Engineer: The target is the transcriptional regulator MraZ from Actinomycetota, with this sequence: MFYGEYEHTVDDKNRLTLPVRFRTLLAGGVVLARGIEKNIDVYPRESWDANVARIAELDSLTREAREMKRFVFAGATVAELDKQGRVLVPPHLATHAGLAKDVVLAGVHDRIEIWDSSEWTTHLNAIEGSAGDVAERLADRRS

The starting minibinder is: SKKMMEEILELMDELLKFFKNIGSPNYEKLKKIQEEFEEEAEKSGKIDKKLVEKFLKKAFYALLYALMSGKDISKEEVQKILELFDKIFDLLDQ

A model of the two together, with the target as the first chain:
Amino acid sequence: MFYGEYEHTVDDKNRLTLPVRFRTLLAGGVVLARGIEKNIDVYPRESWDANVARIAELDSLTREAREMKRFVFAGATVAELDKQGRVLVPPHLATHAGLAKDVVLAGVHDRIEIWDSSEWTTHLNAIEGSAGDVAERLADRRS
Amino acid sequence: SKKMMEEILELMDELLKFFKNIGSPNYEKLKKIQEEFEEEAEKSGKIDKKLVEKFLKKAFYALLYALMSGKDISKEEVQKILELFDKIFDLLDQ
């Protein structure tokens, strides 16, 4: 599974080197997909195929089912690592994530998340502040 | 209207029950948004559509991630949840 934070850069040809320890888990191919937040999700191909099967089987009777299929399938790119362990970052995903040159790769158990470094810092600061605010509010309610 | 606010809250409760039952990490955030909506509705007597849309957007992504993470959710449960989304959207369009 995927763990840890890794700082890296996207090169001039929009390629991103993945950490060596992740590459064996990705040898069967990868899928790059839109993350829910301003990030890119990277899945092993086999994990992606299993999870999207249930989404693919939804009928399209509701607009939300159609929106879910568009988000999942239209945003996804199937790829392979090159010999140097690099993946090409599609422009539409780089735009979605607001990627500049400096990125963070975060292993989050079942996937890798690619974040712009500035967005990652902002995200972590919001999480830490939000956790403190919630704890203070709960303590006040007990008072 | 007061009837519409109550109807939206009931539909939000159904969604929250589902996310609690599957152990979604987004349950607490969704609950907080519902509480904000209820508080603002009681204070103003009006429906804050932006809070309802914020709730629905986060619930949609919570469902998507639950499916992508392999949670044991039946096709029938997913369709029911998506129908709840549509019902809330239809109420907002009135």

Analyst: All structures and binding effects here are computed estimates that experiments would have to confirm.

Engineer: What does Tyr61→Met do in the binder's third helix?

Analyst: It is predicted to leave binding about the same. Tyrosine rests against the target's Ile36 and Phe71, and methionine reaches both too, so a flexible nonpolar chain seems able to stand in for the ring. The starting sequence remains the working design.

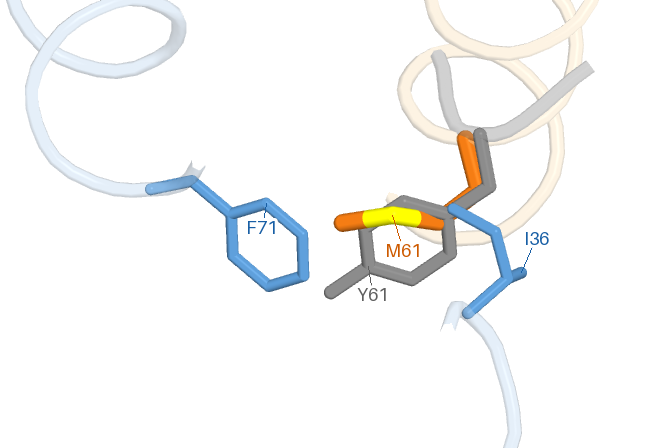
Binder Tyr61→Met, with the old side chain in gray, the new one in orange, and target Ile36 and Phe71 in blue. Here and below, any dashes link polar atoms that lie close in one sampled model; the text goes by what most predictions agree on, which may be fewer bonds.

Engineer: And Asp86→Tyr, in the fourth helix?

Analyst: That is expected to hurt greatly. Aspartate forms a salt bridge with target Arg63, though it also lies near the negative Glu64. With tyrosine, the binder has no reliable placement. Lost charge or added bulk could be responsible, and Asp86 stays.

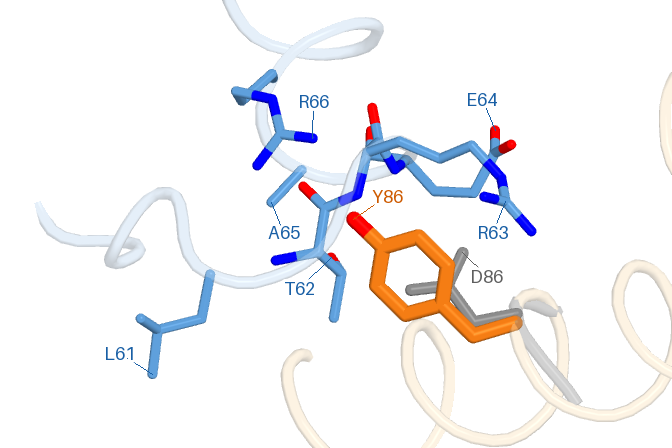
Binder Asp86→Tyr, overlaid on the earlier design's pose near target Thr62, Arg63 and Glu64.

Engineer: How does Phe89→Arg fare, a turn along that helix?

Analyst: It is predicted to strengthen binding. Phenylalanine lies against target Arg63 and Glu64 without complementing either charge. Arginine still touches Arg63 and adds a salt bridge to Glu64, which probably outweighs having two positive groups close together. Arg89 enters the working design.

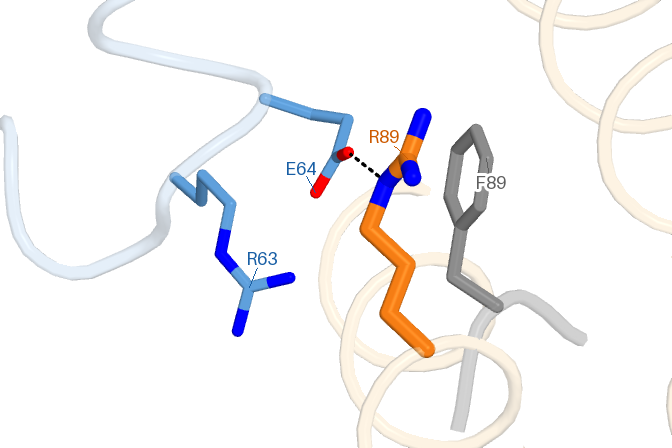
Binder Phe89→Arg beside target Arg63 and Glu64.

Engineer: What about Leu64→Phe together with Asp86→Gln?

Analyst: The pair is computed to be roughly neutral and is not kept. In the third helix, phenylalanine retains leucine's contacts with target Met68, Phe71 and Val72 but loses Ile36. Glutamine leans on target Glu64 instead of Thr62 and removes a repulsion between acids, while binder Asp90 loses its salt bridge to target Arg63. Gains and losses may cancel.

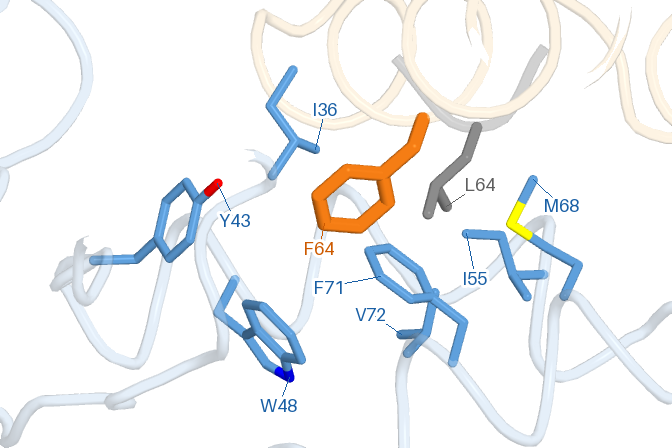
Binder Leu64→Phe among target Ile36, Met68, Phe71 and Val72.

Engineer: What happens with Lys71→Ile, in the loop between those helices?

Analyst: Predicted binding hardly changes, so the working design keeps lysine. Both residues make a backbone hydrogen bond to target Arg54, an interaction that needs no particular side chain.

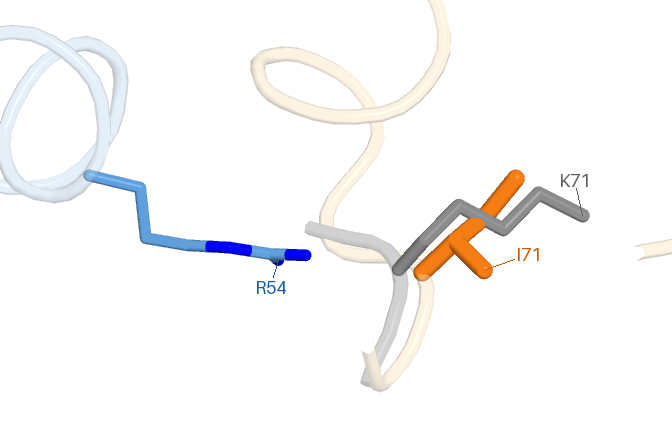
Binder Lys71→Ile next to target Arg54.

Engineer: Suppose the fourth helix takes Val78→Ala and Phe85→Met.

Analyst: This variant is expected to help, and both substitutions carry forward. Alanine only grazes target Leu58, which valine sits against, and methionine preserves phenylalanine's contact with target Glu64. Binder Lys75 and Gln79 gain hydrogen bonds to the target backbone at Glu57 and Asp59, respectively. Less bulk may let the helix settle more closely, but neither substitution can be credited alone.

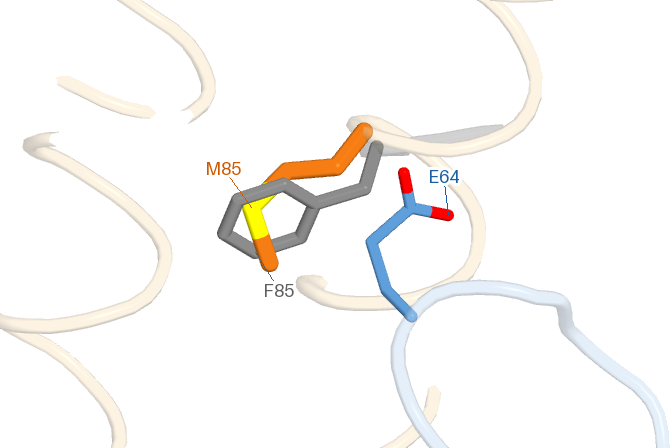
Binder Phe85→Met beside target Glu64.

Engineer: How about Leu67→Tyr, near the end of the third helix?

Analyst: It is predicted to weaken binding sharply, so leucine stays. Leucine fits against target Arg54 and Ile55, whereas the tyrosine variant yields no trustworthy bound arrangement. A longer, rigid aromatic side chain may not fit that space.

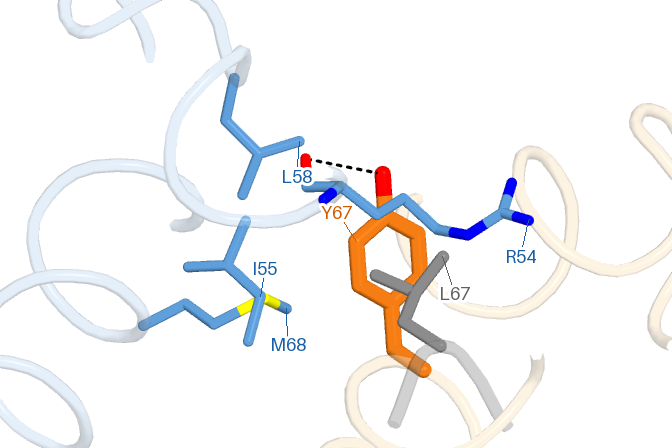
Binder Leu67→Tyr with target Arg54, Ile55, Leu58 and Met68.

Engineer: What comes of combining Gln79→Asn and Asp86→Ser?

Analyst: The combination is computed to be highly unfavorable and is dropped. Binder Gln79 hydrogen bonds to both the backbone and side chain of target Asp59, while Asp86 touches target Thr62 and pairs with Arg63. The variant cannot be placed with confidence. Shorter side chains might fail to reach these partners, and serine lacks the charge, but the two effects cannot be separated.

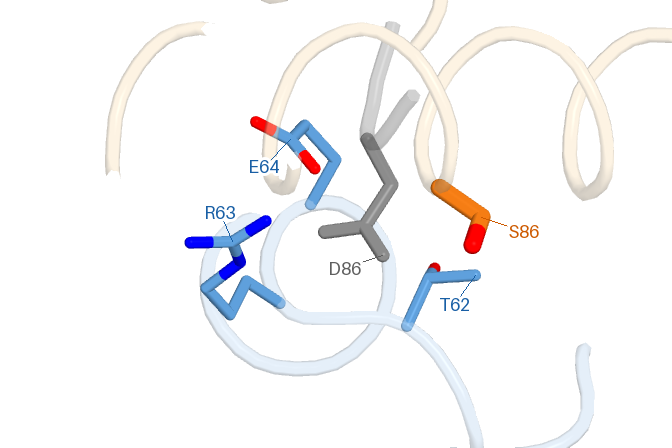
Binder Asp86→Ser, superimposed on the earlier design's pose by target Thr62, Arg63 and Glu64.

Engineer: And Gln79→Glu alone?

Analyst: That is predicted to diminish binding severely, leaving no dependable model of the complex. Glutamate is about the size of glutamine, but it replaces an amide that can donate hydrogen bonds with a negative group that cannot. That plausibly suits target Asp59 poorly, since it is negative too. Gln79 remains.

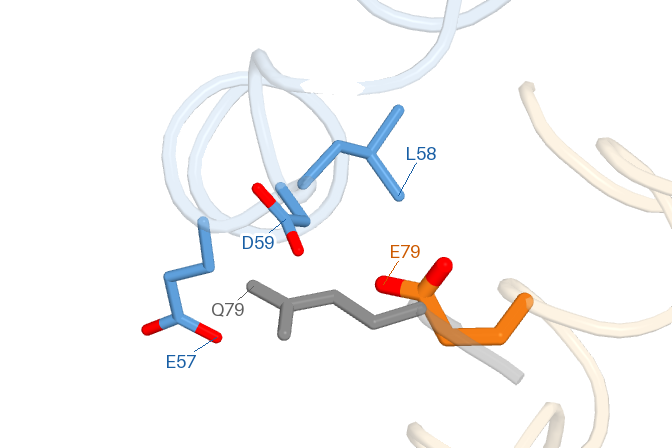
Binder Gln79→Glu near target Glu57, Leu58 and Asp59.

Engineer: What does reversing a charge with Arg89→Asp do?

Analyst: It is expected to make little difference, and Arg89 is retained. Arginine forms a salt bridge with target Glu64 while sitting near the positive Arg63. Aspartate does the converse, bridging to Arg63 while sitting near Glu64. This patch seems able to accept either charge because it offers a partner for each.

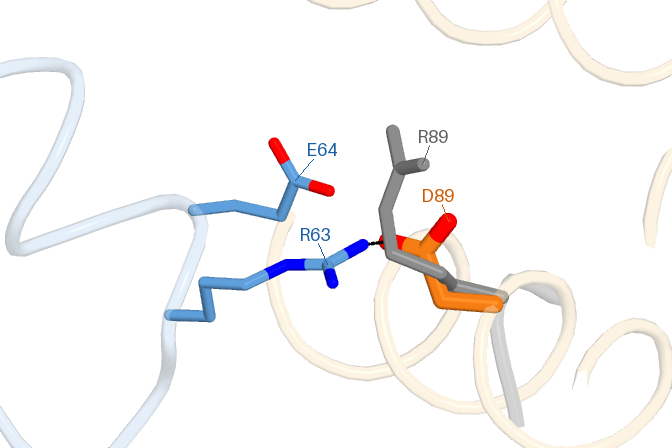
Binder Arg89→Asp alongside target Arg63 and Glu64.

Engineer: Back in the third helix, how does Phe60→Leu compare?

Analyst: Computed binding is about level. Leucine keeps the ring's contacts with target Glu67 and Met68 and adds Glu64. Elsewhere, binder Leu64 gains target Val72 and Asp86 gains hydrogen bonds, but binder Leu82 loses target Leu58. The ring appears dispensable, though with no clear gain Phe60 stays.

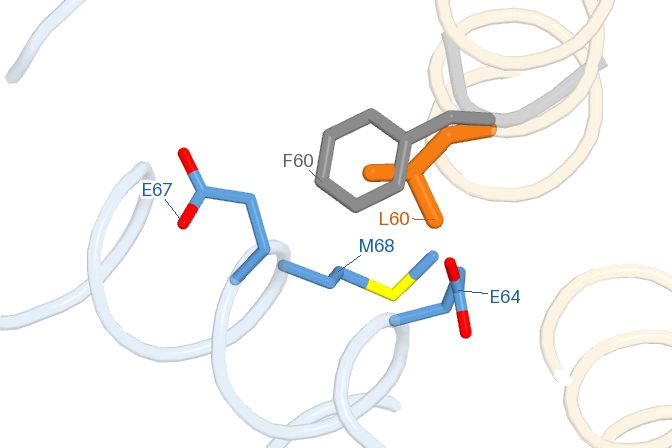
Binder Phe60→Leu with target Glu64, Glu67 and Met68.

Engineer: What about Phe60→Val paired with Leu64→Phe?

Analyst: Together they are expected to hurt badly, and neither is adopted. Valine touches target Glu64 in place of Glu67, while phenylalanine loses target Ile36 and Phe71 and picks up Val72. Binder Tyr65 gains hydrogen bonds, but Lys75 and Gln79 lose theirs to the target backbone. Reshaping the third helix's face may unsettle the fourth helix, though the blame cannot be assigned to one substitution.

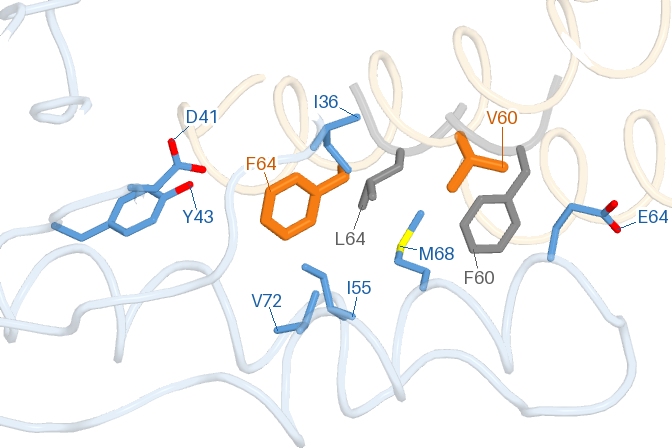
Binder Phe60→Val and Leu64→Phe amid target Ile36, Ile55, Glu64, Met68 and Val72.

Engineer: How does a variant with Lys71→Glu and Leu82→Arg do?

Analyst: It is predicted to weaken binding greatly and is set aside. In the working design, Lys71 bonds through its backbone to target Arg54, and Leu82 nestles against target Leu58, Glu64 and Ala65. The variant has no convincing bound position. Crowding a long, charged arginine into leucine's place is one possible cause, but the loop substitution may contribute.

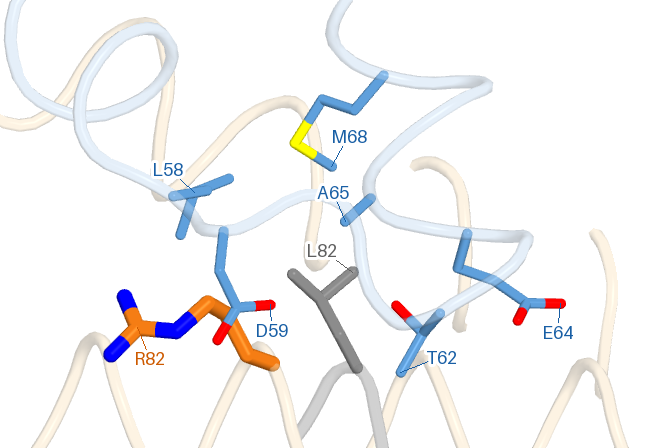
Binder Leu82→Arg, laid over the earlier design's pose near target Leu58, Glu64 and Ala65.

Engineer: What does Lys71→Ile do now that the binder carries Ala78 and Met85?

Analyst: Here it is predicted to boost binding, and Ile71 joins the working design. Its backbone hydrogen bond to target Arg54 persists, and the backbones of binder Ala66 and Ser69 now bond to that arginine too. Isoleucine may favor a loop shape that presents those groups well. The same substitution is neutral in the earlier design, so its value seems to depend on the surrounding sequence.

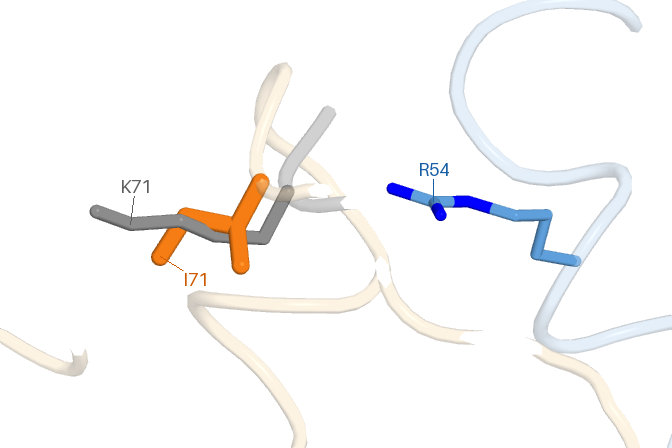
Binder Lys71→Ile and target Arg54.

Engineer: And Leu64→Phe with Ser69→Asn?

Analyst: That pair is computed to be strongly unfavorable, so the working design stands. Phenylalanine keeps target Ile36, Met68 and Phe71 and adds Val72. Asparagine loses serine's backbone bond to target Arg54 and finds no stable contact. A disturbed loop could explain the result, although a cost from the larger ring cannot be excluded.

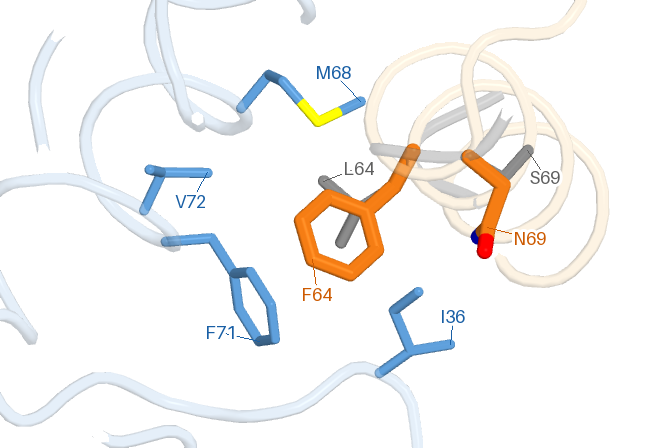
Binder Leu64→Phe and Ser69→Asn, with the old binder overlaid on the new pose by target Ile36, Met68, Phe71 and Val72.

Engineer: What is the effect of Leu67→Trp plus Gly70→Gln?

Analyst: They are predicted to diminish binding steeply and are not kept. Tryptophan spreads across target Arg54, Ile55 and Leu58, and glutamine hydrogen bonds to target Asn51, where glycine only brushes Arg54. However, binder positions 66, 67 and 69 lose their backbone bonds to Arg54. Either the large ring or the loss of glycine's flexibility could distort this turn.

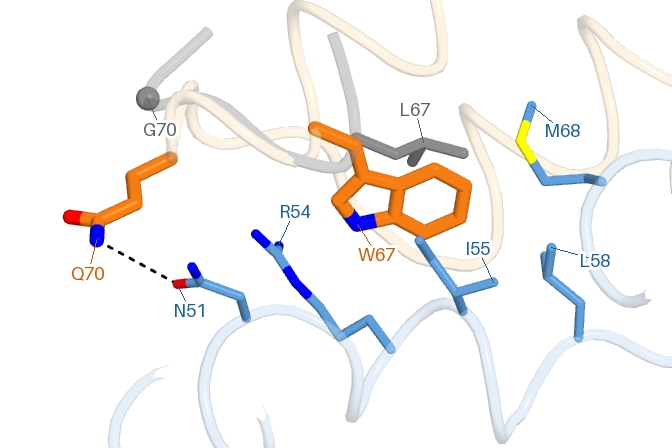
Binder Leu67→Trp and Gly70→Gln with target Asn51, Arg54, Ile55 and Leu58.

Engineer: How about Leu67→Phe by itself?

Analyst: It is expected to hurt, and Leu67 stays. The ring keeps target Ile55 and lies against Arg54 and Met68, while the binder's own Met68 shifts from target Ile55 to Tyr43, Trp48 and Asn51. Positions 66, 67 and 69 of the binder again lose their backbone bonds to target Arg54. Alongside the tyrosine and tryptophan variants, this suggests that aromatic bulk here costs more in backbone geometry than it gains in contact.

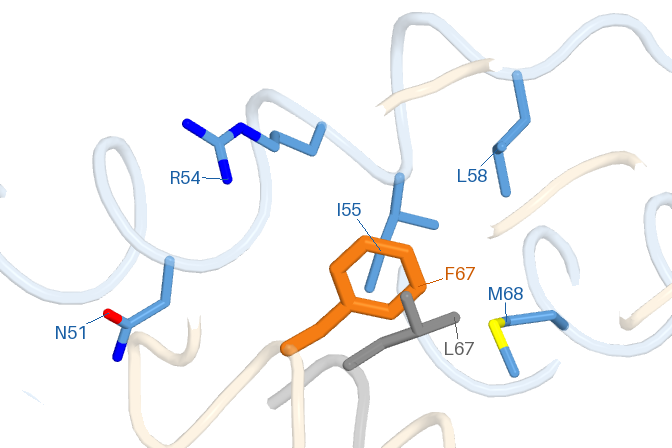
Binder Leu67→Phe among target Asn51, Arg54, Ile55 and Met68.

Engineer: What happens with Leu63→Arg and Leu64→Ser?

Analyst: The variant is computed to be very unfavorable and is discarded. Both binder leucines touch target Met68, and Leu64 also meets target Ile36 and Phe71. With a charged and a small polar residue in their places, no credible complex emerges, probably because this nonpolar patch loses its matching surface.

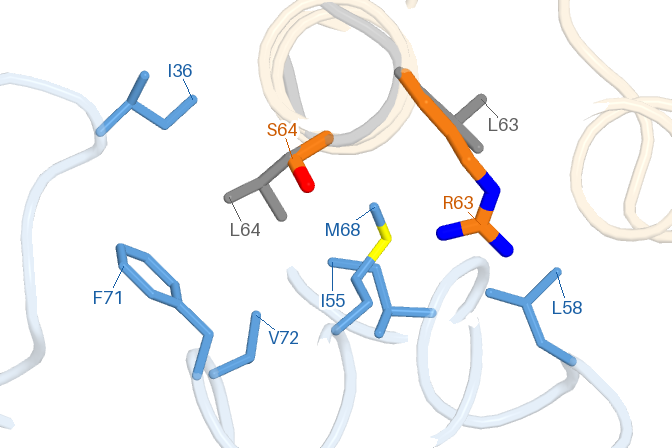
Binder Leu63→Arg and Leu64→Ser, placed on the earlier design's pose near target Ile36, Met68 and Phe71.

Engineer: And Leu63→Arg without the serine?

Analyst: It too is predicted to weaken binding drastically, so Leu63 is retained. The bound position is again uncertain, and a charge probably sits poorly where leucine meets target Met68. Arginine alone is enough for a large loss, which leaves the separate effect of Leu64→Ser unknown.

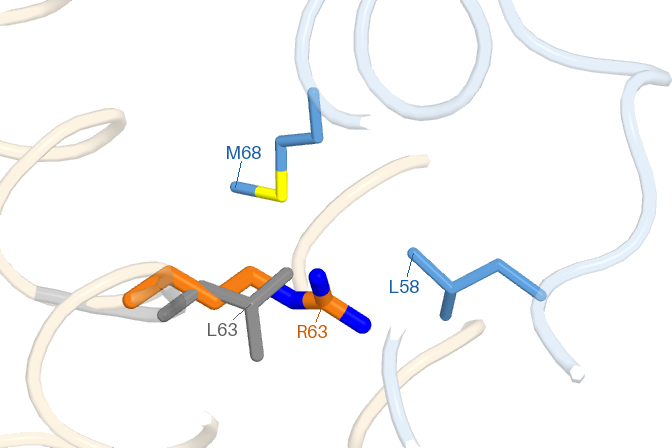
Binder Leu63→Arg near target Leu58 and Met68.

Engineer: Which design comes out best overall?

Analyst: The working design carrying Lys71→Ile, Val78→Ala, Phe85→Met and Phe89→Arg. It is predicted to bind far better than the start, and its interface is modelled with confidence. Its sequence is: SKKMMEEILELMDELLKFFKNIGSPNYEKLKKIQEEFEEEAEKSGKIDKKLVEKFLKKAFYALLYALMSGIDISKEEAQKILELMDKIRDLLDQ

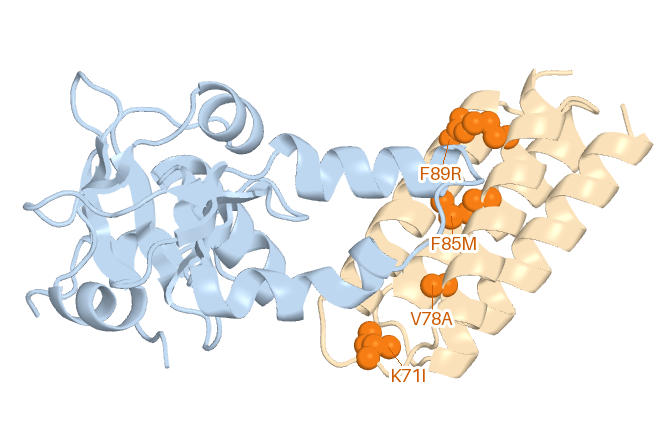
The whole final complex, with the target in pale blue, the binder in pale orange, and side chains that differ from the start as orange spheres.

Engineer: What does this target want from a binder?

Analyst: The predictions favor a nonpolar face on the binder's third helix, with leucines at 63, 64 and 67 covering target Ile36, Ile55, Met68 and Phe71. Binder position 60 accepts phenylalanine or leucine, and 61 tyrosine or methionine. The end of that helix and the following loop do best when their backbone hydrogen bonds to target Arg54, as it does with Ser69, Gly70 and Ile71 in place.

On the fourth helix, they favor Gln79 as a neutral hydrogen bonding partner for target Asp59, Leu82 against target Leu58 and Ala65, and Ala78 together with Met85. Binder Asp86, Asp90 and Asp93 pair with target Arg63, and Arg89 pairs with target Glu64, although aspartate at 89 does about as well.

The predictions argue against aromatic rings at binder positions 67 and 86, arginine at 63 and glutamate at 79. Phenylalanine at 64, seen only in pairs, never improves a variant. Added side chain contact is generally a poor trade when it comes with the loss of hydrogen bonds to target Arg54 or to the target backbone at Glu57 and Asp59.